The target is the Ureaplasma UPF0122 protein UU142.

Target sequence: MLNKNKRWYLIALYDIYQGLLTTKQCEYFNLHYFKDLSFSEIAELKEISKSAISDCLNKVCDQLLKYEQALLIYEKNKKRNDLYTLINDSELVKKLKDI

Starting nanobody, numbered sequentially along the chain: QVQLVESGGGLVQPGGSLRLSCAASGFGNRSFISYIMGWFRQAPGQGLEAVAAIFPIGSETYYADSVKGRFTISRDNSKNTLYLQMNSLRAEDTAVYYCAADDLTNYSPDDPFEYWGQGTLVTVSS

Backbone model:
């Protein structure tokens, strides 16, 4: 349960901030978090050590967290979505989500 | 090595309040915000119970049903400190309380929290 919430949280930050990451950082994140490759499978595919994959993904995670600490886009989106449940106009809510 | 040191435990009357703190250090190349932080407790003769947890940033929290509305978990990322505000204390809250840290990138189905403090005793008694 907690591990699924950890994965969801990191993916949510990645969806927001991936444009600020390098192409290589995004590739490793995608292989692990979207393609479900293990560190062993990525290590074999990329011909590098498991520890190098772990270090890279730790750095990506820490970078995403630093962006969120500074910008709070995820947190503010969550608060806005909670407020949208109080609005009885589905077309207005759809427009508000596009801002 | 990550080190977690709890403080603030003691003897308190039923209905009273107590605030626990957990000072965290030793992160090496990681930082306090890399971790989900949690409070656990163990009463005499009982198993370990998860009390509350908090994600690195913002307001995402979890509480055990037995403490909802009475306990508040919080963290101050600038001070590397985790807190537990305990209000409306009951005899059933008597336990050793442990601070724990769970690396956001370490997915282990069998062991979600890697680092633990030594514990601080809370006794709720007349």
């Amino acid at each position: 349960m907690l591990n699924k919430n950890k994965r969801w949280y990191l993916i949510a930050l990645y969806d927001i901030y991936q444009g600020l990451l390098t192409t290589k950082q995004c590739e490793y994140f995608n292989l692990h978090y979207f393609k479900d490759l293990s560190f062993s499978e990525i290590a074999e595919l990329k011909e590098i050590s498991k520890s190098a994959i772990s270090d890279c993904l730790n750095k990506v995670c820490d970078q995403l967290l630093k962006y969120e600490q500074a910008l709070l886009i995820y947190e503010k989106n969550k608060k806005r979505n909670d407020l949208y449940t109080l609005i009885n106009d589905s077309e207005l809510v759809k427009k508000l989500k596009d801002i | 090595q990550v080190q977690l040191v709890e403080s603030g435990g003691g003897l308190v009357q039923p209905g009273g309040s107590l605030r626990l703190s957990c000072a965290a250090s030793g992160f090496g190349n990681r930082s306090f915000i890399s971790y989900i932080m949690g409070w656990f407790r163990q009463a005499p003769g009982q198993g370990l119970e998860a009390v509350a947890a908090i994600f690195p940033i913002g307001s995402e929290t979890y509480y055990a049903d037995s403490v909802k509305g009475r306990f508040t978990i919080s963290r101050d990322n600038s001070k590397n400190t985790l807190y537990l505000q305990m209000n409306s204390l009951r005899a059933e809250d008597t336990a050793v309380y442990y601070c724990a840290a769970d690396d956001l990138t370490n997915y282990s189905p069998d062991d979600p929290f890697e680092y633990w403090g030594q514990g601080t005793l809370v006794t709720v008694s007349s």

All structures and outcomes here are computed, and no experiment supports what they suggest about binding.

Binder S59, in CDR2, hydrogen-bonds to target E75. What does S59T do?

Prediction: Predicted affinity rises. Threonine keeps the bond and also rests against target Y74 and E75, probably through its extra methyl group. This candidate becomes the template, the best design so far, on which further mutations are made and judged.

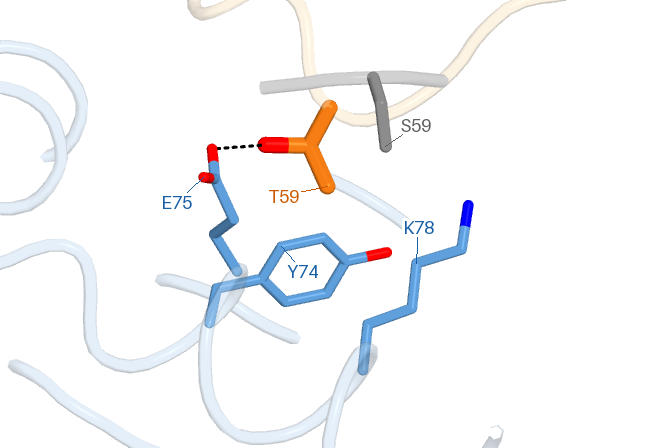
S59T beside target Y74, E75 and K78, with the old side chain gray, the new one orange and target residues blue. Here and below, any dashes link polar atoms that lie close in one sampled model; the text counts only contacts that most of the models share.

Binder F55 lies against target N5, K6 and Y9, T105 hydrogen-bonds to target N58 and touches C61, and D111 has no steady partner. How does F55L/T105A/D111V fare?

Prediction: The predicted effect is negative. L55 reaches only target Y9, while A105 loses the N58 bond but makes a backbone bond to target Y33. Either lost interaction could contribute.

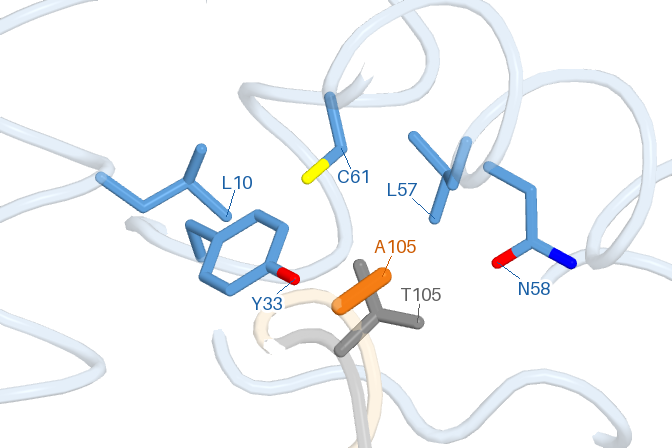
T105A near target Y33, N58 and C61.

Binder R30 hydrogen-bonds to target N58 and forms a salt bridge with D62, while Y107 contacts target N3, K6, R7 and Y33. What follows from R30Q/Y107E?

Prediction: Predicted affinity falls. E107 pairs with target R7 and bonds to H32, but this apparently cannot repay the loss of the aromatic ring and R30's salt bridge.

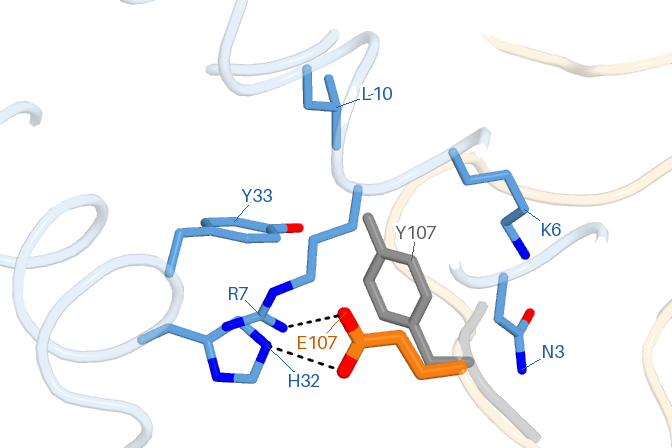
Y107E among target N3, R7, H32 and Y33.

What does F55L do alone, replacing the ring that meets target N5, K6 and Y9?

Prediction: It brings a large predicted loss. Leucine retains only Y9, suggesting that this patch needs a broad, flat side chain. The accompanying T105A/D111V seems to have softened the damage earlier.

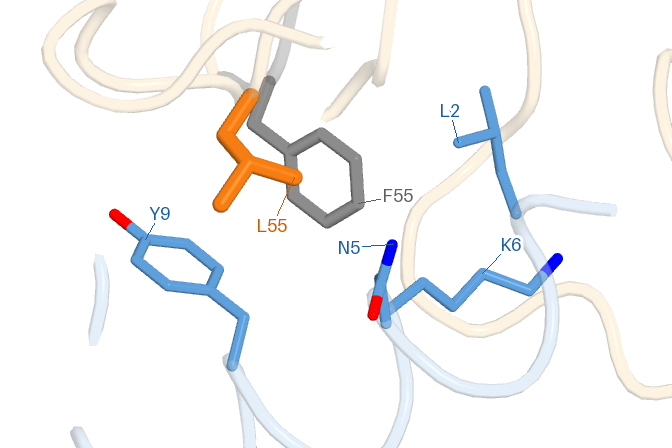
F55L beside target N5, K6 and Y9.

Binder F55 covers that same patch, and D102 forms a salt bridge with target K6. What about F55Y/D102N?

Prediction: The result is a predicted loss. Y55 trades target N5 for W8, and neutral N102 holds K6 by just a hydrogen bond. The added hydroxyl, the missing charge or both may be responsible.

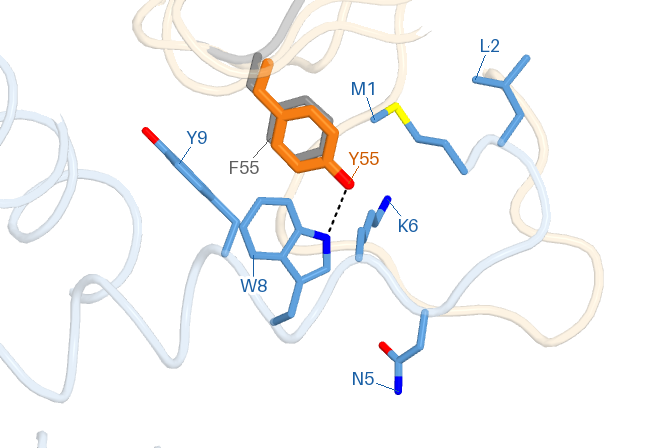
F55Y near target N5, K6, W8 and Y9.

Binder I57 sits against target L65, E68 and Q69, whereas D111 makes no lasting contact. How does I57L/D111V compare?

Prediction: A predicted gain makes this the new template. L57 touches the same residues and V111 stays unengaged, while binder T59 swaps its bond to target E75 for a backbone bond to K78. These contacts do not clearly explain the gain.

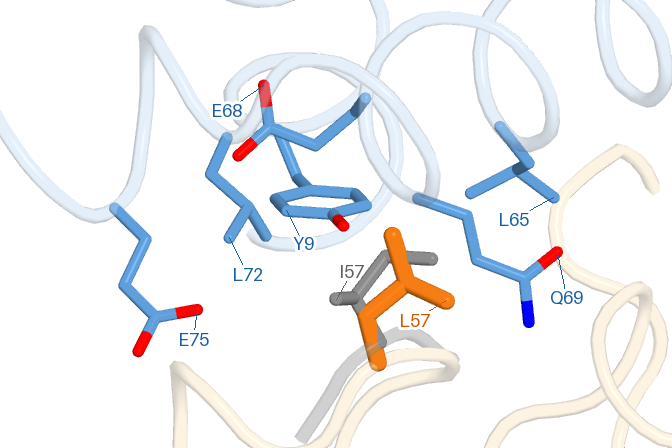
I57L beside target L65, E68 and Q69.

Binder L57 meets target L65, E68 and Q69, E60 bonds to target Y74 and pairs with K78, and V111 is free. What does L57V/E60D/V111D do?

Prediction: Predicted affinity falls sharply. V57 no longer reaches L65, and D60 keeps its partners but lies near target E75, another negative charge. Lost hydrophobic contact and repulsion are both plausible causes.

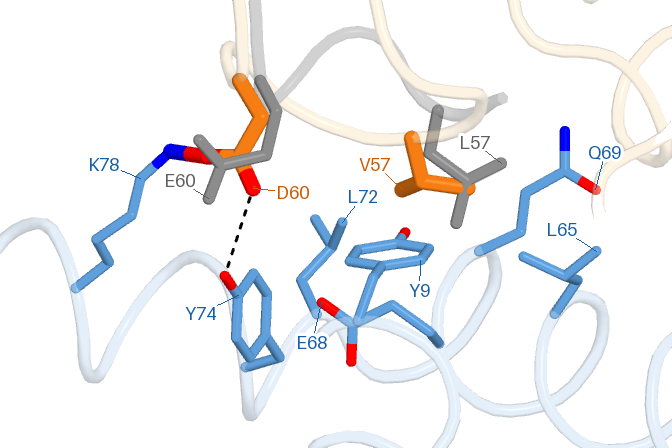
L57V/E60D near target L65, Q69, Y74 and K78.

Binder F55 here touches target L2, N5, K6 and Y9, D102 pairs with K6, and P109 grazes target N3. What comes of F55N/D102T/P109D?

Prediction: The predicted effect is strongly negative. N55 only brushes Y9, and T102 replaces the salt bridge with a hydrogen bond. Losing ring and charge together probably outweighs D109's new bond to N3.

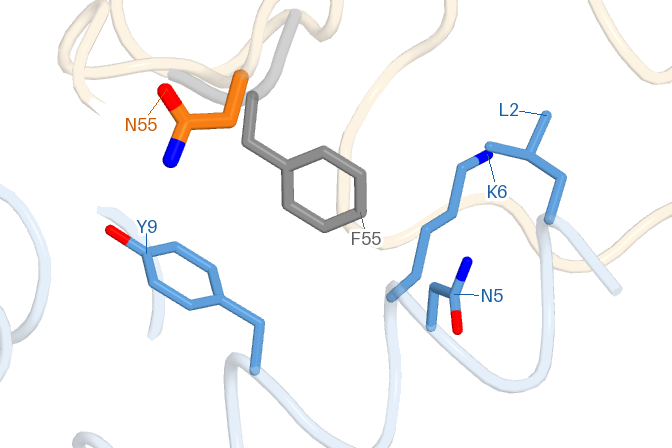
F55N beside target L2, N5, K6 and Y9.

Binder Y62, S108 and P112 lightly touch target N5, N3 and L2, respectively. How does Y62H/S108T/P112I fare?

Prediction: There is a large predicted loss. H62 meets target K4, T108 bonds to target K6, and I112 has no steady partner. The harm may be indirect, since binder R30 and S34 lose their hydrogen bonds to target N58 and D62.

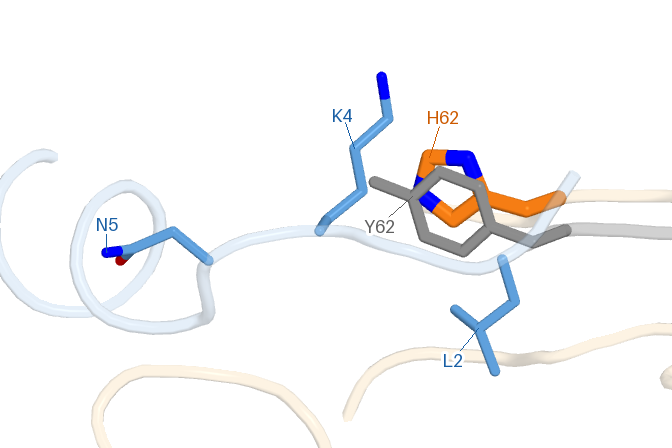
Y62H near target L2, K4 and N5.

Binder I36 leans on target K6, V111 has no partner, and P112 skims target L2. What does I36V/V111D/P112N do?

Prediction: The predicted effect is positive, and this candidate becomes the template. V36 and N112 keep similar contacts, but D111 now hydrogen-bonds to the backbone of target M1, L2 and N3. Aspartate found no steady partner here before, so one or both companion mutations may help position it at the target's N-terminus.

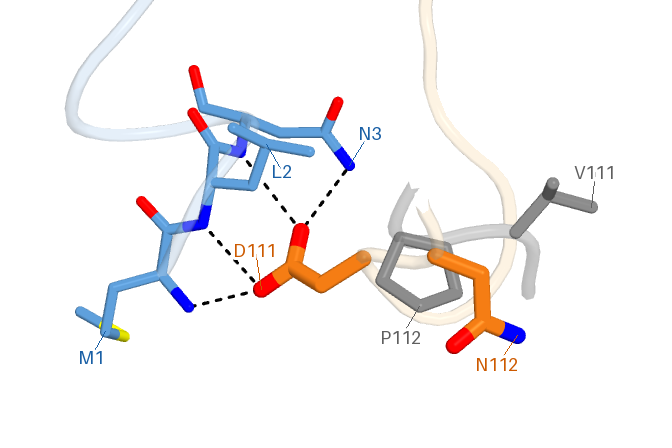
V111D/P112N beside target M1, L2 and N3, with the old binder laid onto the new pose.

Binder E60 contacts target Y9, Y74 and K78, and D103 bonds through its backbone to target K6. What is the effect of E60D/D103E?

Prediction: Predicted affinity is essentially unchanged, so the template stays. D60 loses Y9 but keeps the Y74 bond and K78 salt bridge, and E103 preserves the backbone bond. Those polar links seem sufficient here.

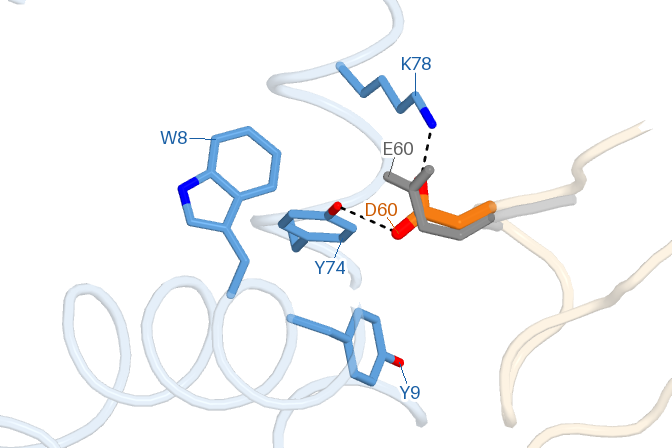
E60D near target Y9, Y74 and K78.

Binder L104 nestles among target K6, Y9, L10, C61 and L65, S108 bonds to target N3 and K6, and F113 touches target L2. What about L104D/S108R/F113P?

Prediction: Predicted affinity falls steeply. The binder shifts, D104 merely grazes K6, and R108 and P113 lose contact. Putting a charge into a largely hydrophobic pocket is a likely contributor.

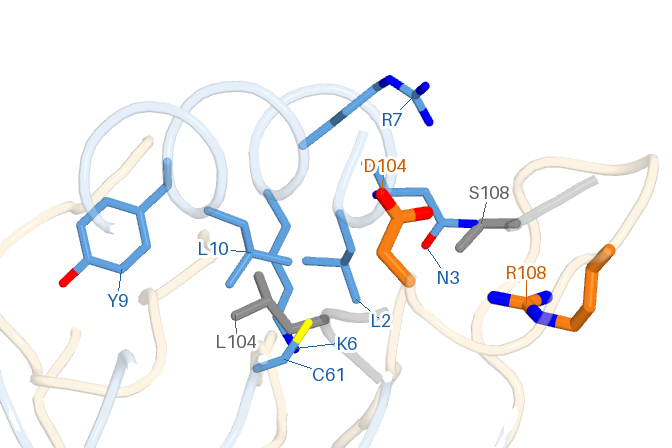
L104D/S108R near target N3, K6, Y9, L10 and C61.

Binder L104 fills that pocket, D111 holds target M1, L2 and N3, and F113 meets L2. How does L104Y/D111Q/F113Y compare?

Prediction: The predicted loss is large. Y104 retains most pocket contacts and bonds to the backbone of target C61, but the binder moves, and Q111 and Y113 are unengaged. Releasing the target's N-terminus probably matters.

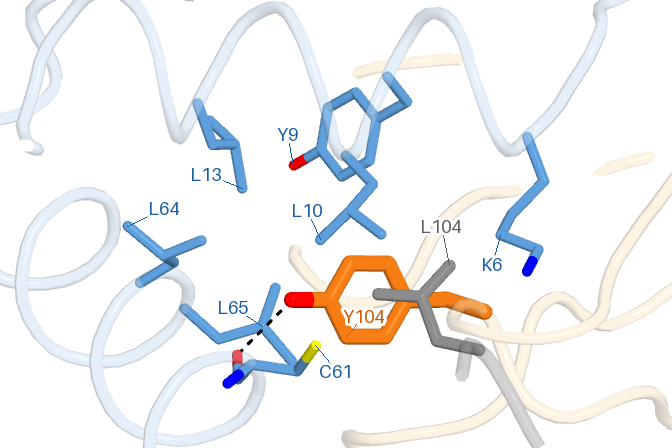
L104Y among target Y9, L10, C61 and L65.

Binder S34 bonds to target D62, P56 rests on target Y9 and L65, and D111 holds the target's N-terminus. What follows from S34R/P56W/D111M?

Prediction: The predicted effect is strongly negative. R34 gains a salt bridge to D62 as binder R30 loses its own, W56 trades L65 for target K6, and M111 finds no partner. The new contacts appear mostly to replace old ones, leaving D111's bonds uncompensated.

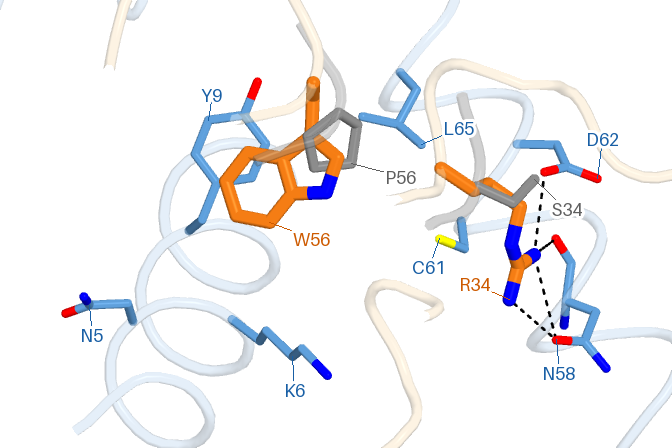
S34R/P56W near target K6, Y9, N58, D62 and L65.

Binder P56 touches target Y9 and L65, Y107 touches target N3, and D111 bonds to the target's first residues. What does P56L/Y107T/D111I do?

Prediction: This candidate shows a large predicted loss. It cannot be placed reliably on the target, so no contacts explain the result, though isoleucine cannot make aspartate's side-chain hydrogen bonds.

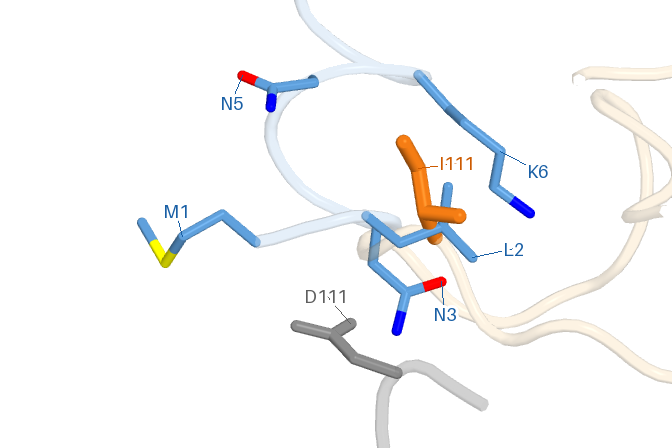
D111I near target M1, L2 and N3, with the candidate laid onto the template's pose.

Binder L104 occupies the pocket around target L10 and C61, and F113 lies against target L2. How does L104Y/F113V fare?

Prediction: Predicted affinity falls. Y104 again bonds to C61's backbone but loses target K6, and V113 only brushes target M1. Tyrosine may be too bulky, although the missing ring at 113 could also account for this.

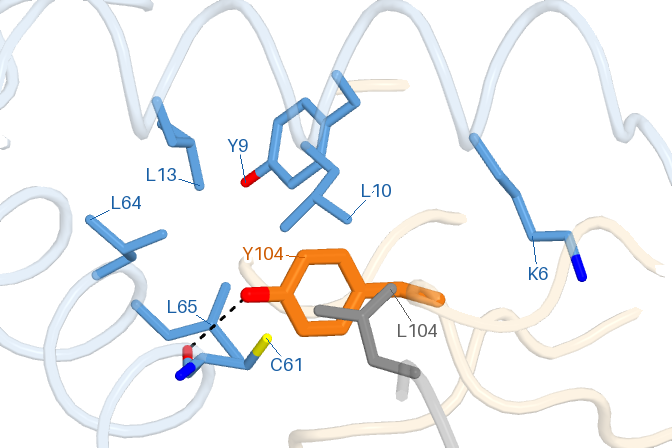
L104Y beside target K6, Y9, C61 and L65.

Binder L104 reaches target K6, Y9, L10, C61 and L65, while Y107 meets target N3. What comes of L104V/Y107H?

Prediction: It gives a predicted loss. H107 contacts target K6, R7 and Y33, but V104 keeps only L10. Valine is probably too short to fill the pocket.

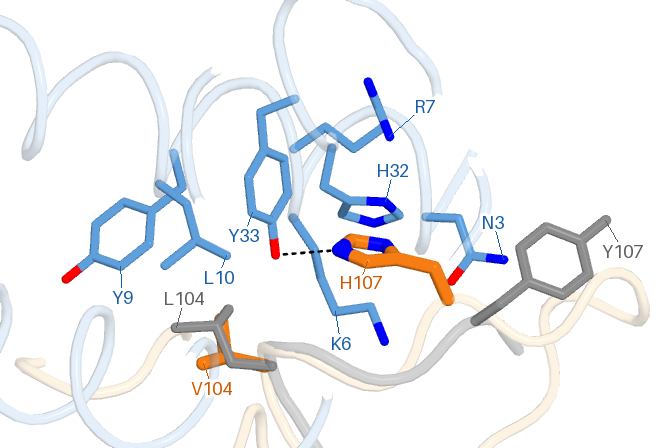
L104V/Y107H near target K6, R7, L10 and Y33.

Binder D111 bonds to target M1, L2 and N3, and N112 grazes L2. What does D111Y/N112M do?

Prediction: The predicted effect is negative. Neither new residue keeps a steady contact, which suggests that a small carboxylate suits this stretch of target backbone better than a bulky ring.

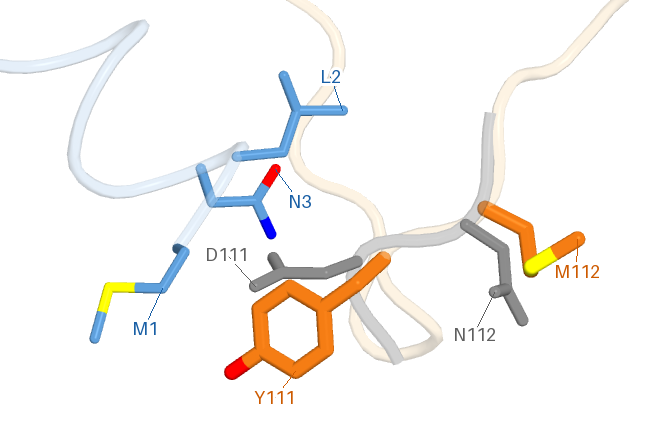
D111Y/N112M beside target M1, L2 and N3.

The best design overall is the template carrying I36V/I57L/S59T/P112N, a large predicted gain over the start.

Final sequence: QVQLVESGGGLVQPGGSLRLSCAASGFGNRSFISYVMGWFRQAPGQGLEAVAAIFPLGTETYYADSVKGRFTISRDNSKNTLYLQMNSLRAEDTAVYYCAADDLTNYSPDDNFEYWGQGTLVTVSS

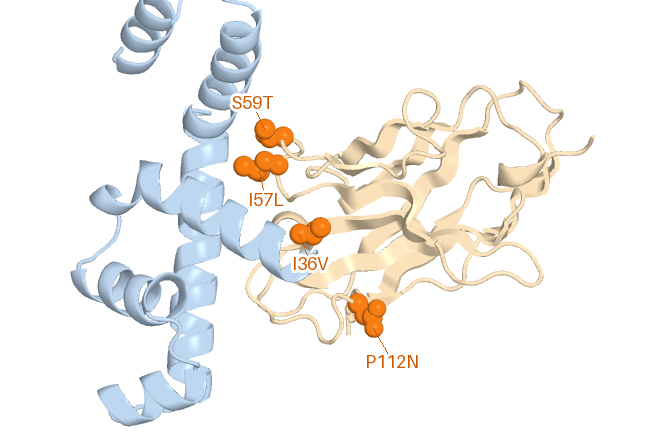
The final complex, with the target pale blue, the binder pale orange and side chains that differ from the start as orange spheres.

Against this target, the predictions favor a hydrophobic center: binder F55 across target N5, K6 and Y9, and binder L104 in the pocket by target L10, C61 and L65. Nearby, they favor leucine at 57 against target L65, E68 and Q69, and threonine at 59 against target Y74 and E75. The favored polar links join binder R30 to target D62, D102 to target K6, an acid at 60 to target Y74 and K78, and D111 to the target's N-terminal backbone, with F113 alongside on target L2.

The predictions argue against shrinking F55, making 104 charged, smaller or bulkier, removing those salt bridges, and replacing D111 once it is engaged. Only S59T and F55L are examined alone, so the other preferences are inferred from combined mutations.